# Fitting a nanobody to a charged edge of a NYN domain

How does a binder cover a few exposed hydrophobic side chains when they are ringed by charges that are costly to strip of water? That is the problem at this site on a NYN domain-containing protein from Clostridia, where a short strand lies between an acidic loop and a charged helix. Nothing here is measured in a lab: structures and effects alike come from a prediction model.

Target: MDIDIERQFVKRYIDKDYQERLLYEFGSPKKRVNALSRFSHNAEAILKKSVRKNVLTSPDGFQEKDQTVYIISWGENDGVTMPLSDALRYLDNSYSSVILVGSDFSLVKEEAETGYNKIFYLK

Starting nanobody: QVQLQESGGGLEQPGGSLRLSCATSGVSVSIFIMGWYRQAPGKQRELVATFYNSGTTYYADFVEGRFTISRDNAKNTVYLQMNGLRPEDTAVYYCHARGYDRRLRRSEEYWGQGTQVTVSS

Modelled complex:
């Protein structure tokens, strides 16, 4: 995991009450899986309200400037960077939570128990 | 087209040293997440070390400060310096790369053929 990118993500988008613990847990290989699971089920409460631009149900029609984004997720793409268009396809097709970290935005896909997924657009 | 070619394995005594090399073509070691894995007979393949494209490194607990992963971007090569070798380090060591493959427009992972490291007393 790229600690500099993840630290910037946490400081920018995570409520101050959760920042220190989340960054510590994300940086610990043994704790990361459980931390991602807790985050994915509680994202709305943990994310700063002031940076929440929109809530989406799919990435269809989503627009940002062409750029590469960093991925935080459970599985093979964790810590990978790729073009936004390909990252959106991965996010759309994933059953589990996916975080995309762009230069000045983030998308956070929350895992919903009823099959309804929220995607928080943070800017 | 992607090739990861390990070298530098061999037979060593306990406390000895080896330097493994992974010459890489078809992907950039500066863009891909590079790693070393090992597999001893009858055991599952396990992570030894990771070199993230940012320069951040990670080591498995059993390394205990004895191994160092490094990267030479100009030579497109990743290394594993292994010091303080023990008999339990005996395994086939594999170079691993994962990341976004621009040609395929998806994440891929690639493996080398492996290099044998044997530590005897």
């Amino acid at each position: 995991m790229d600690i500099d990118i993840e630290r910037q993500f946490v400081k920018r988008y995570i409520d101050k009450d959760y920042q220190e613990r989340l960054l510590y847990e994300f940086g610990s290989p043994k704790k990361r899986v459980n931390a991602l699971s807790r985050f994915s089920h509680n994202a709305e409460a943990i994310l700063k309200k002031s940076v929440r631009k929109n809530v989406l149900t799919s990435p269809d029609g989503f627009q940002e400037k062409d750029q590469t984004v960093y991925i935080i997720s459970w599985g093979e793409n964790d810590g990978v960077t790729m073009p936004l268009s390909d990252a959106l396809r991965y996010l759309d097709n994933s059953y589990s939570s996916v975080i995309l970290v762009g230069s000045d935005f983030s998308l956070v896909k929350e895992e919903a128990e009823t099959g309804y997924n929220k995607i928080f657009y943070l800017k | 087209q992607v090739q990861l070619q390990e070298s530098g394995g061999g037979l060593e005594q306990p406390g000895g040293s080896l330097r493994l090399s992974c010459a890489t073509s078809g992907v950039s070691v500066s863009i891909f997440i590079m790693g070393w894995y090992r597999q001893a007979p009858g055991k599952q393949r396990e992570l030894v070390a990771t070199f993230y494209n940012s320069g951040t490194t990670y080591y498995a607990d059993f390394v205990e400060g004895r191994f160092t992963i490094s990267r030479d971007n100009a030579k497109n090569t990743v290394y594993l310096q292994m010091n303080g070798l023990r008999p339990e380090d005996t395994a086939v060591y594999y170079c691993h790369a994962r990341g976004y493959d621009r040609r395929l427009r998806r994440s891929e992972e690639y493996w080398g053929q492996g290099t044998q490291v044997t530590v005897s007393s």

Residues are numbered sequentially along each chain, not by an antibody scheme. Mutations are always in the nanobody, and each variant is compared with the template, the best design so far.

## Variant 1

Together, p.Phe32Tyr, p.Ile33Pro, p.Ser54Gly and p.Glu109Ser are predicted to be severely damaging. In the template, Ile33 of CDR1 rests against target Gly79 and Ser54 of CDR2 hydrogen-bonds to target Asp2, while Phe32 and Glu109 have no stable partner. The model cannot place the variant reliably, and this comparison cannot single out a cause.

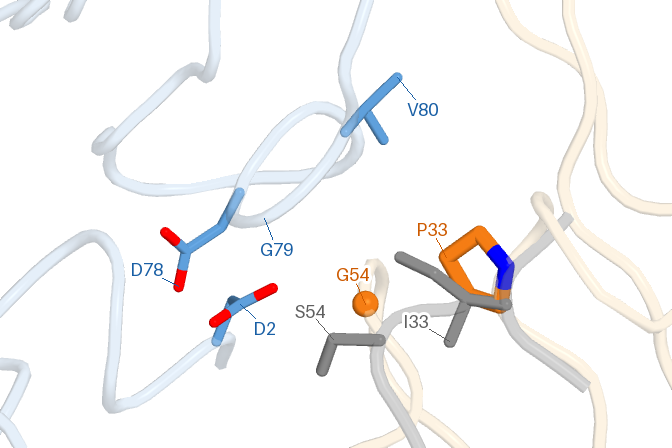
The p.Ile33Pro and p.Ser54Gly mutations laid onto the template pose near target Asp2 and Gly79, with old side chains gray, new ones orange and target residues blue. In every panel, a dashed line is a polar contact in that particular model; the discussion ignores those that don't recur across predictions.

## Variant 2

With p.Ser54Gly alone, predicted affinity rises. The hydrogen bond to target Asp2 goes, leaving glycine just grazing it, and binder Tyr52 loses its bond to the backbone of target Met1. In exchange, CDR3 residues Arg98 and Arg105 gain packing against target Glu76 and Asp86, respectively. Removing the side chain may let the nanobody settle more comfortably. This becomes the template.

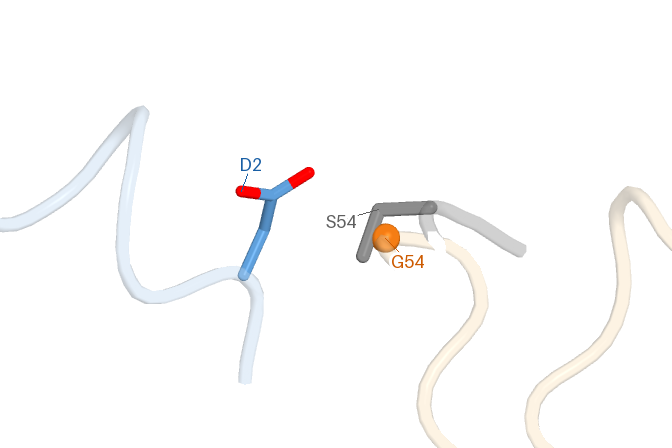
The p.Ser54Gly mutation beside target Asp2.

## Variant 3

The p.Tyr52Leu variant is far less likely to bind, by the model. Tyr52 in CDR2 lies against target Met1, and with leucine no credible complex emerges. Hydrophobicity alone seems insufficient, perhaps because a branched side chain cannot reproduce the ring's flat face.

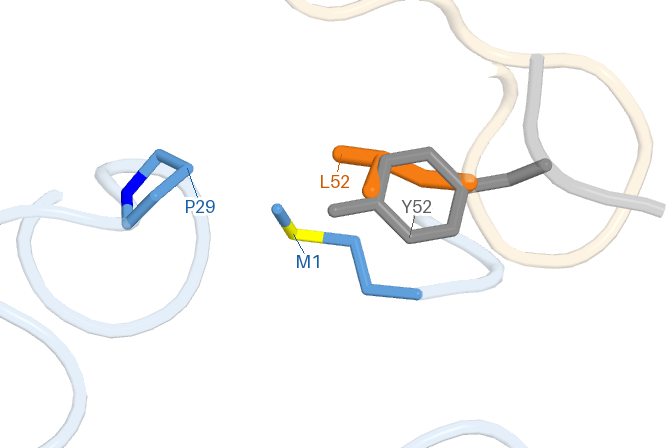
The p.Tyr52Leu mutation laid onto the template pose near target Met1 and Pro29.

## Variant 4

Predicted affinity falls steeply with p.Ser107Arg. Ser107 in CDR3 hydrogen-bonds to target Asn77, whereas the arginine variant has no dependable placement. A positive charge looks attractive beside an acidic loop, but arginine is probably too long for a spot served by a short hydroxyl side chain.

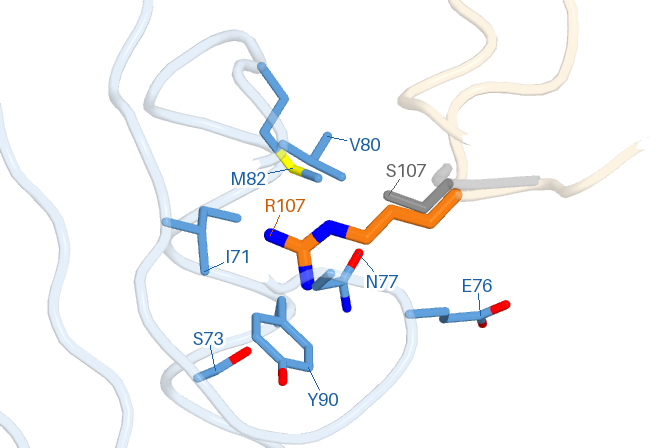
The p.Ser107Arg mutation laid onto the template pose among target Glu76, Asn77, Val80 and Met82.

## Variant 5

The p.Tyr52Glu mutation is predicted to destabilize the complex severely. The ring covering target Met1 gives way to a carboxylate, and the docking becomes uncertain. Glutamate offers methionine little nonpolar surface and would likely be expensive to desolvate.

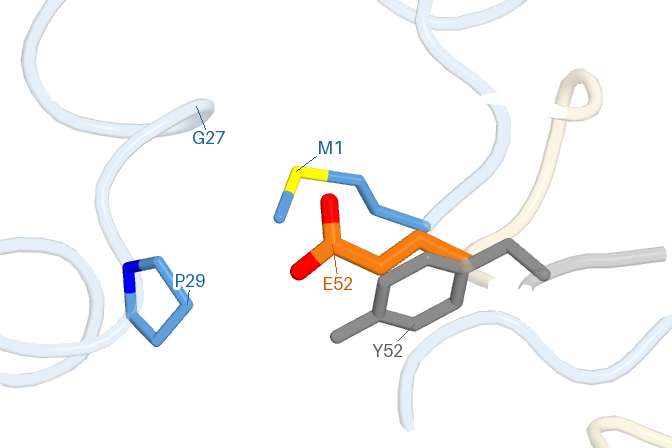
The p.Tyr52Glu mutation laid onto the template pose near target Met1, Gly27 and Pro29.

## Variant 6

Combining p.Tyr58Leu, p.Gly99Ile, p.Tyr100Arg and p.Arg105Tyr makes the modelled interaction much weaker. In the template, Tyr58 of CDR2 meets target Pro29 and Gly99 of CDR3 brushes target Val80. Tyr100 covers target Met82, Pro83 and Asp86 and hydrogen-bonds to that aspartate, which also forms a salt bridge with Arg105. With all these disturbed at once, no convincing arrangement remains and the blame cannot be divided.

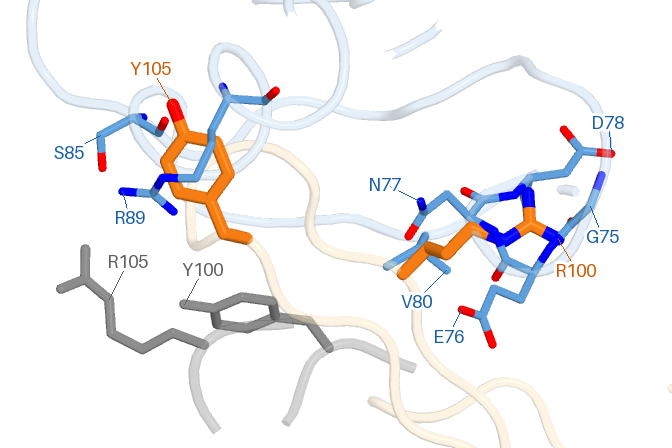
The p.Tyr100Arg and p.Arg105Tyr mutations laid onto the template pose, with target Glu76, Asn77, Val80 and Arg89.

## Variant 7

For p.Tyr52Arg, the prediction is a large drop in affinity. The tyrosine's contact with target Met1 is given up, and the model finds no trustworthy alternative. Both charges now fare badly here, suggesting that the missing ring matters more than the sign of the charge.

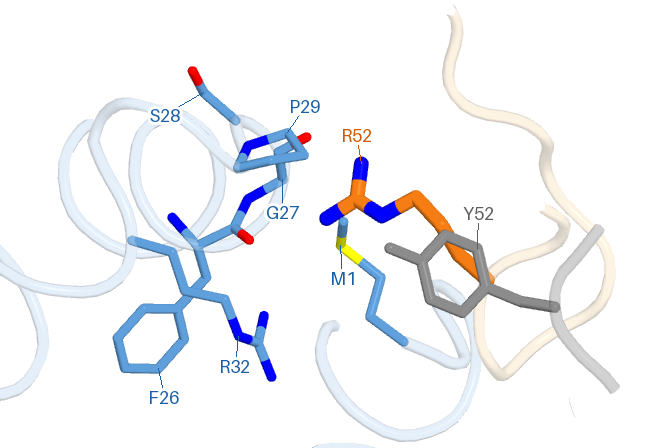
The p.Tyr52Arg mutation laid onto the template pose near target Met1, Pro29 and Arg32.

## Variant 8

A variant carrying p.Tyr52Ser, p.Gly99Thr, p.Tyr100Ser and p.Arg105Tyr is much less likely to bind, by the model, which cannot settle on an orientation. Serines replace the rings over target Met1 and Met82, the salt bridge to target Asp86 loses its arginine, and threonine adds bulk near target Val80. Any of these could contribute.

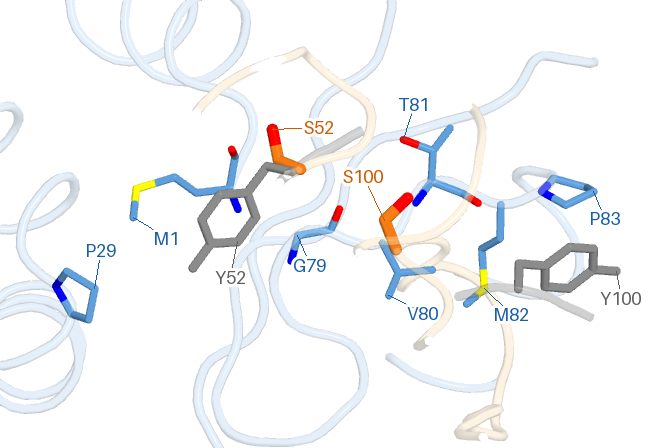
The p.Tyr100Ser and p.Tyr52Ser mutations laid onto the template pose near target Met1, Pro29, Met82 and Pro83.

## Variant 9

The p.Ser107Thr mutation is predicted to stabilize the complex. Threonine keeps serine's hydrogen bond to target Asn77, so the contacts show no obvious reason for the gain. Its extra methyl may hold the hydroxyl in position or fill a little space. Thr107 joins Gly54 in the template.

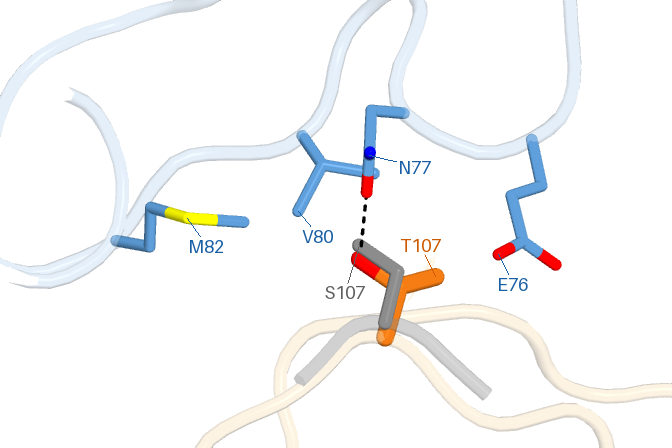
The p.Ser107Thr mutation near target Glu76, Asn77, Val80 and Met82.

## Variant 10

With p.Tyr100Gly, the modelled interaction gets drastically weaker. Glycine can neither cover target Met82 and Pro83 nor reach target Asp86 with a hydroxyl, and the binding mode is no longer well defined. Tyr100 looks like an anchor, though added flexibility in CDR3 may also hurt.

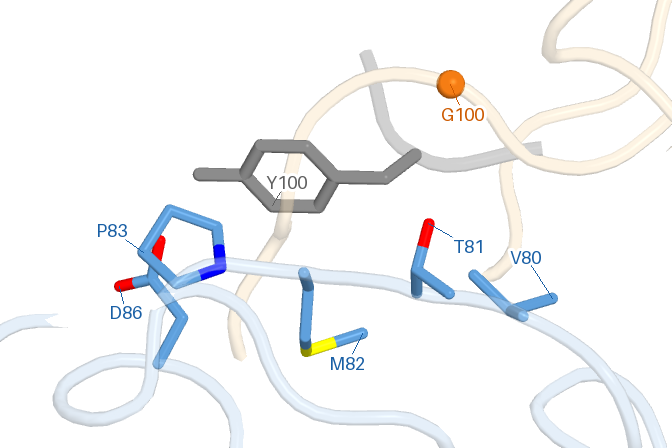
The p.Tyr100Gly mutation laid onto the template pose facing target Met82, Pro83 and Asp86.

## Variant 11

Predicted affinity falls with p.Tyr52His. Histidine still lies against target Met1 and adds a hydrogen bond to its backbone, while binder Asn53 gains one to target Thr81. However, framework Asp61 loses its salt bridge with target Lys30. A smaller ring apparently preserves the docking that leucine, glutamate and arginine lose, without matching tyrosine.

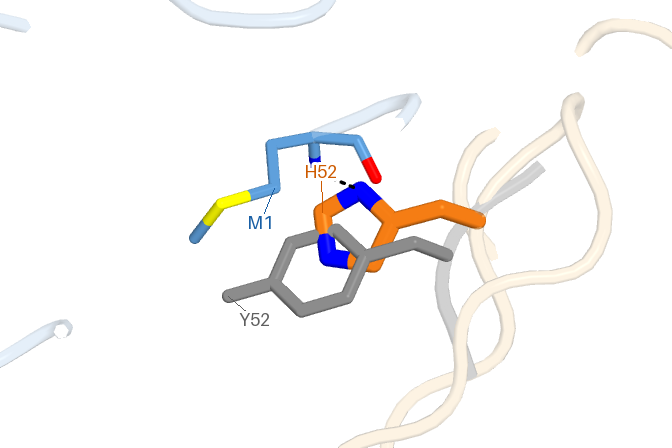
The p.Tyr52His mutation beside target Met1.

## Variant 12

The p.Thr107Val mutation is predicted to be highly damaging. Valine has nearly threonine's shape but lacks the hydroxyl that bonds to target Asn77, and the model can no longer dock the nanobody with assurance. Such a close comparison points strongly to that hydrogen bond.

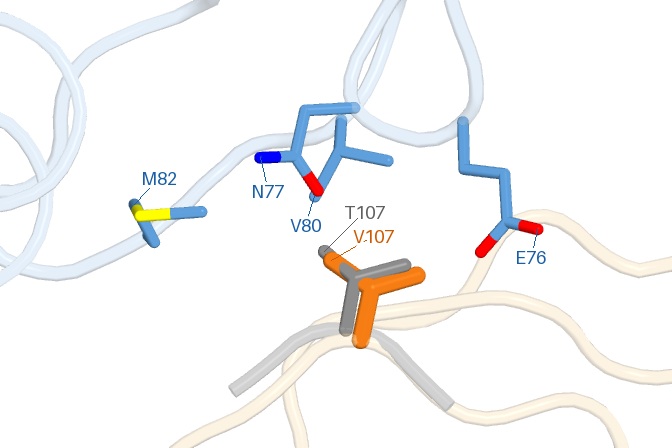
The p.Thr107Val mutation near target Glu76, Asn77, Val80 and Met82.

## Variant 13

The set p.Phe32Tyr, p.Ile33Leu, p.Arg105Ser and p.Glu109His is predicted to destabilize the complex greatly. Leu33 still meets target Gly79, Tyr32 has no lasting contact, and His109 replaces a like-charge approach to target Glu76 with a hydrogen bond. Ser105, however, loses the salt bridge to target Asp86 and a backbone hydrogen bond to target Arg89.

The nanobody shifts, with Tyr52 leaving target Met1 for target Pro29 and Arg32. Losing Arg105 is a plausible cause, but it is not tested alone.

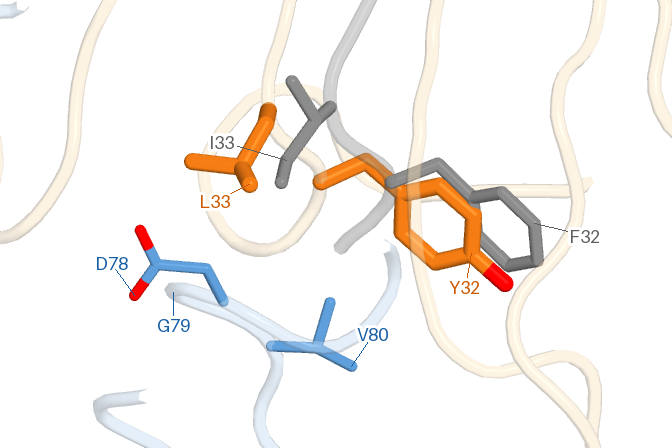
The p.Ile33Leu and p.Phe32Tyr mutations near target Asp78, Gly79 and Val80.

## Variant 14

With p.Tyr52Met, p.Asn53Ile, p.Tyr58Gln and p.Tyr100Ile, predicted affinity plunges. The rings facing target Met1, Pro29 and Met82 all disappear, and the light touch of Asn53 on target Gly79 is disturbed too. The complex is left unresolved, consistent with a need for aromatic surfaces, although the individual effects are inseparable.

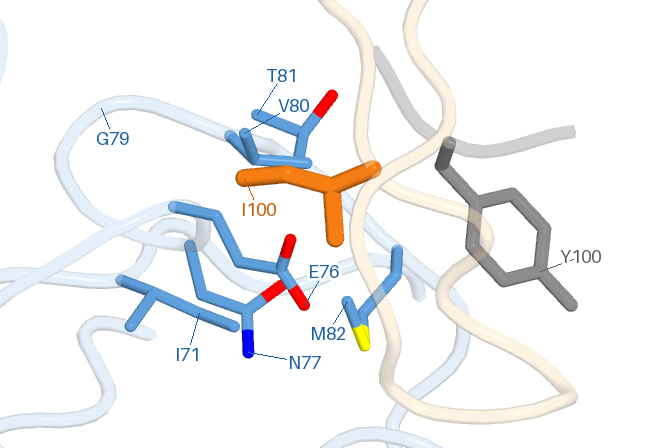
The p.Tyr100Ile mutation laid onto the template pose near target Val80, Thr81 and Met82.

## Variant 15

Together, p.Ser28Thr, p.Arg102Pro, p.Leu104Ser and p.Glu109Ser are predicted to be advantageous. Positions 28 in CDR1 and 102 and 104 in CDR3 make no persistent target contact before or after. Ser109 removes a negative charge close to target Glu76, which may relieve repulsion, and proline might stiffen CDR3. Neither idea is tested separately, and all four mutations enter the template.

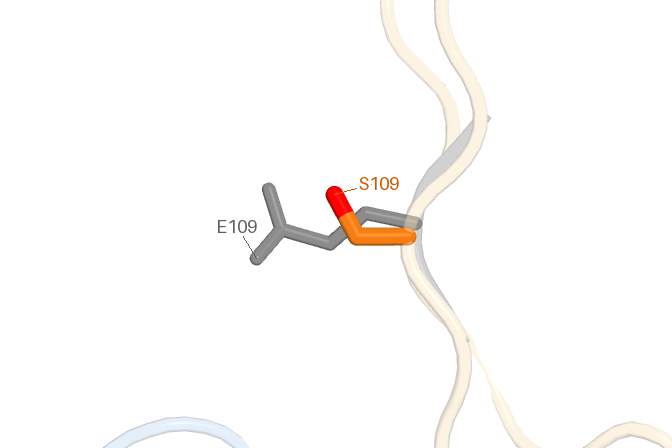
The p.Glu109Ser mutation, with no target residue close enough to be drawn.

## Variant 16

On its own, p.Ile33Pro makes the nanobody far less likely to bind, by the model. Isoleucine rests on target Gly79, and with proline the placement is unreliable. Proline has less reach and no backbone NH, so it may spoil both the contact and the shape of CDR1. This could also account for variant 1.

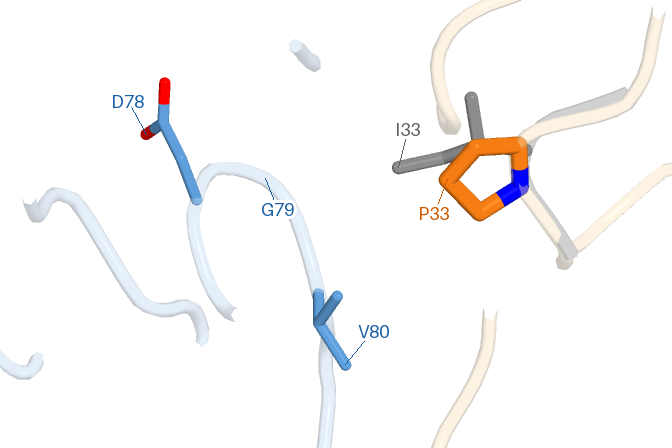
The p.Ile33Pro mutation laid onto the template pose near target Asp78, Gly79 and Val80.

## Variant 17

The modelled interaction gets weaker with p.Tyr100Trp. Tryptophan still covers target Met82, Pro83 and Asp86, but the hydrogen bond to Asp86 is gone, as is the packing of binder Arg105 against it. New contacts from Ile33 to target Val80 and from the Gly54 backbone to target Asp2 do not compensate. The position seems to reward both tyrosine's ring and its hydroxyl.

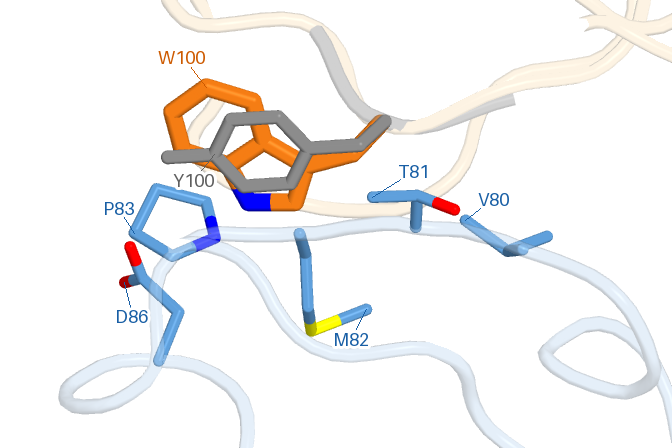
The p.Tyr100Trp mutation facing target Met82, Pro83 and Asp86.

## Variant 18

The p.Gly54Leu mutation lowers predicted affinity. Where glycine only skims target Asp2, leucine presses against it and target Ile5. Binder Ile33 also reaches target Val80, and Tyr52 regains its bond to the Met1 backbone. These added contacts do not explain the decline. Since glycine outperforms serine too, its backbone freedom may matter, or Asp2 may be better left exposed to water.

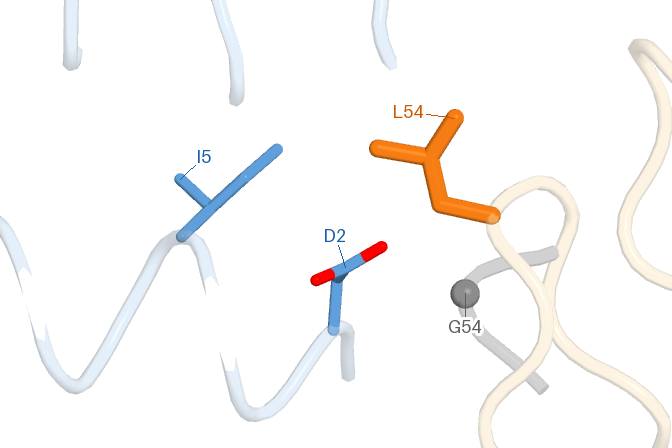
The p.Gly54Leu mutation near target Asp2 and Ile5.

## The resulting design

The best design overall is variant 15, carrying p.Ser28Thr, p.Ser54Gly, p.Arg102Pro, p.Leu104Ser, p.Ser107Thr and p.Glu109Ser. Its interface is modelled with confidence, and it is predicted to be far more likely to bind than the starting nanobody.

Final sequence: QVQLQESGGGLEQPGGSLRLSCATSGVTVSIFIMGWYRQAPGKQRELVATFYNGGTTYYADFVEGRFTISRDNAKNTVYLQMNGLRPEDTAVYYCHARGYDPRSRRTESYWGQGTQVTVSS

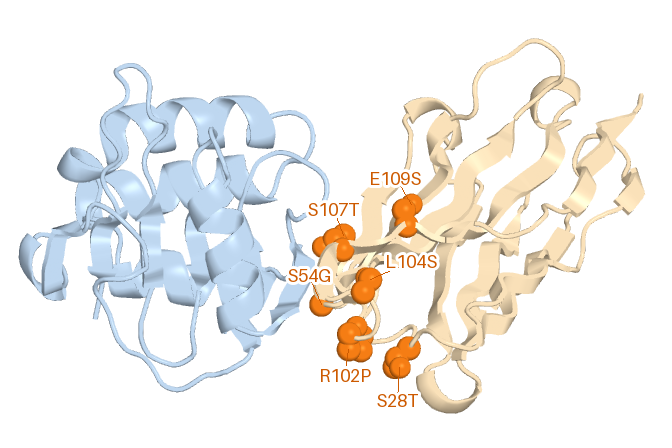
The whole final complex, with the target pale blue, the nanobody pale orange and side chains that differ from the start shown as orange spheres.

## What the predictions favor

The predictions favor binder tyrosines over the exposed methionines: Tyr52 on target Met1, and Tyr100 on target Met82 and Pro83 with its hydroxyl on target Asp86. Position 107 wants a small hydroxyl side chain for target Asn77, preferably threonine. Position 54 does best as glycine, and Ile33 is worth keeping against target Gly79.

Other binder contacts complete the interface but are not tested individually. Tyr58 meets target Pro29, Asp61 pairs with target Lys30, Arg98 bonds to the backbone of target Glu76 and Asp78, and Arg105 pairs with target Asp86. Removing the acid at 109 may help, though the evidence comes only from a combination.

The model disfavors replacing Tyr52 or Tyr100, even with another ring, as well as proline at 33, leucine at 54, and arginine or valine at 107. Extra contacts alone are a poor guide to predicted affinity on this surface.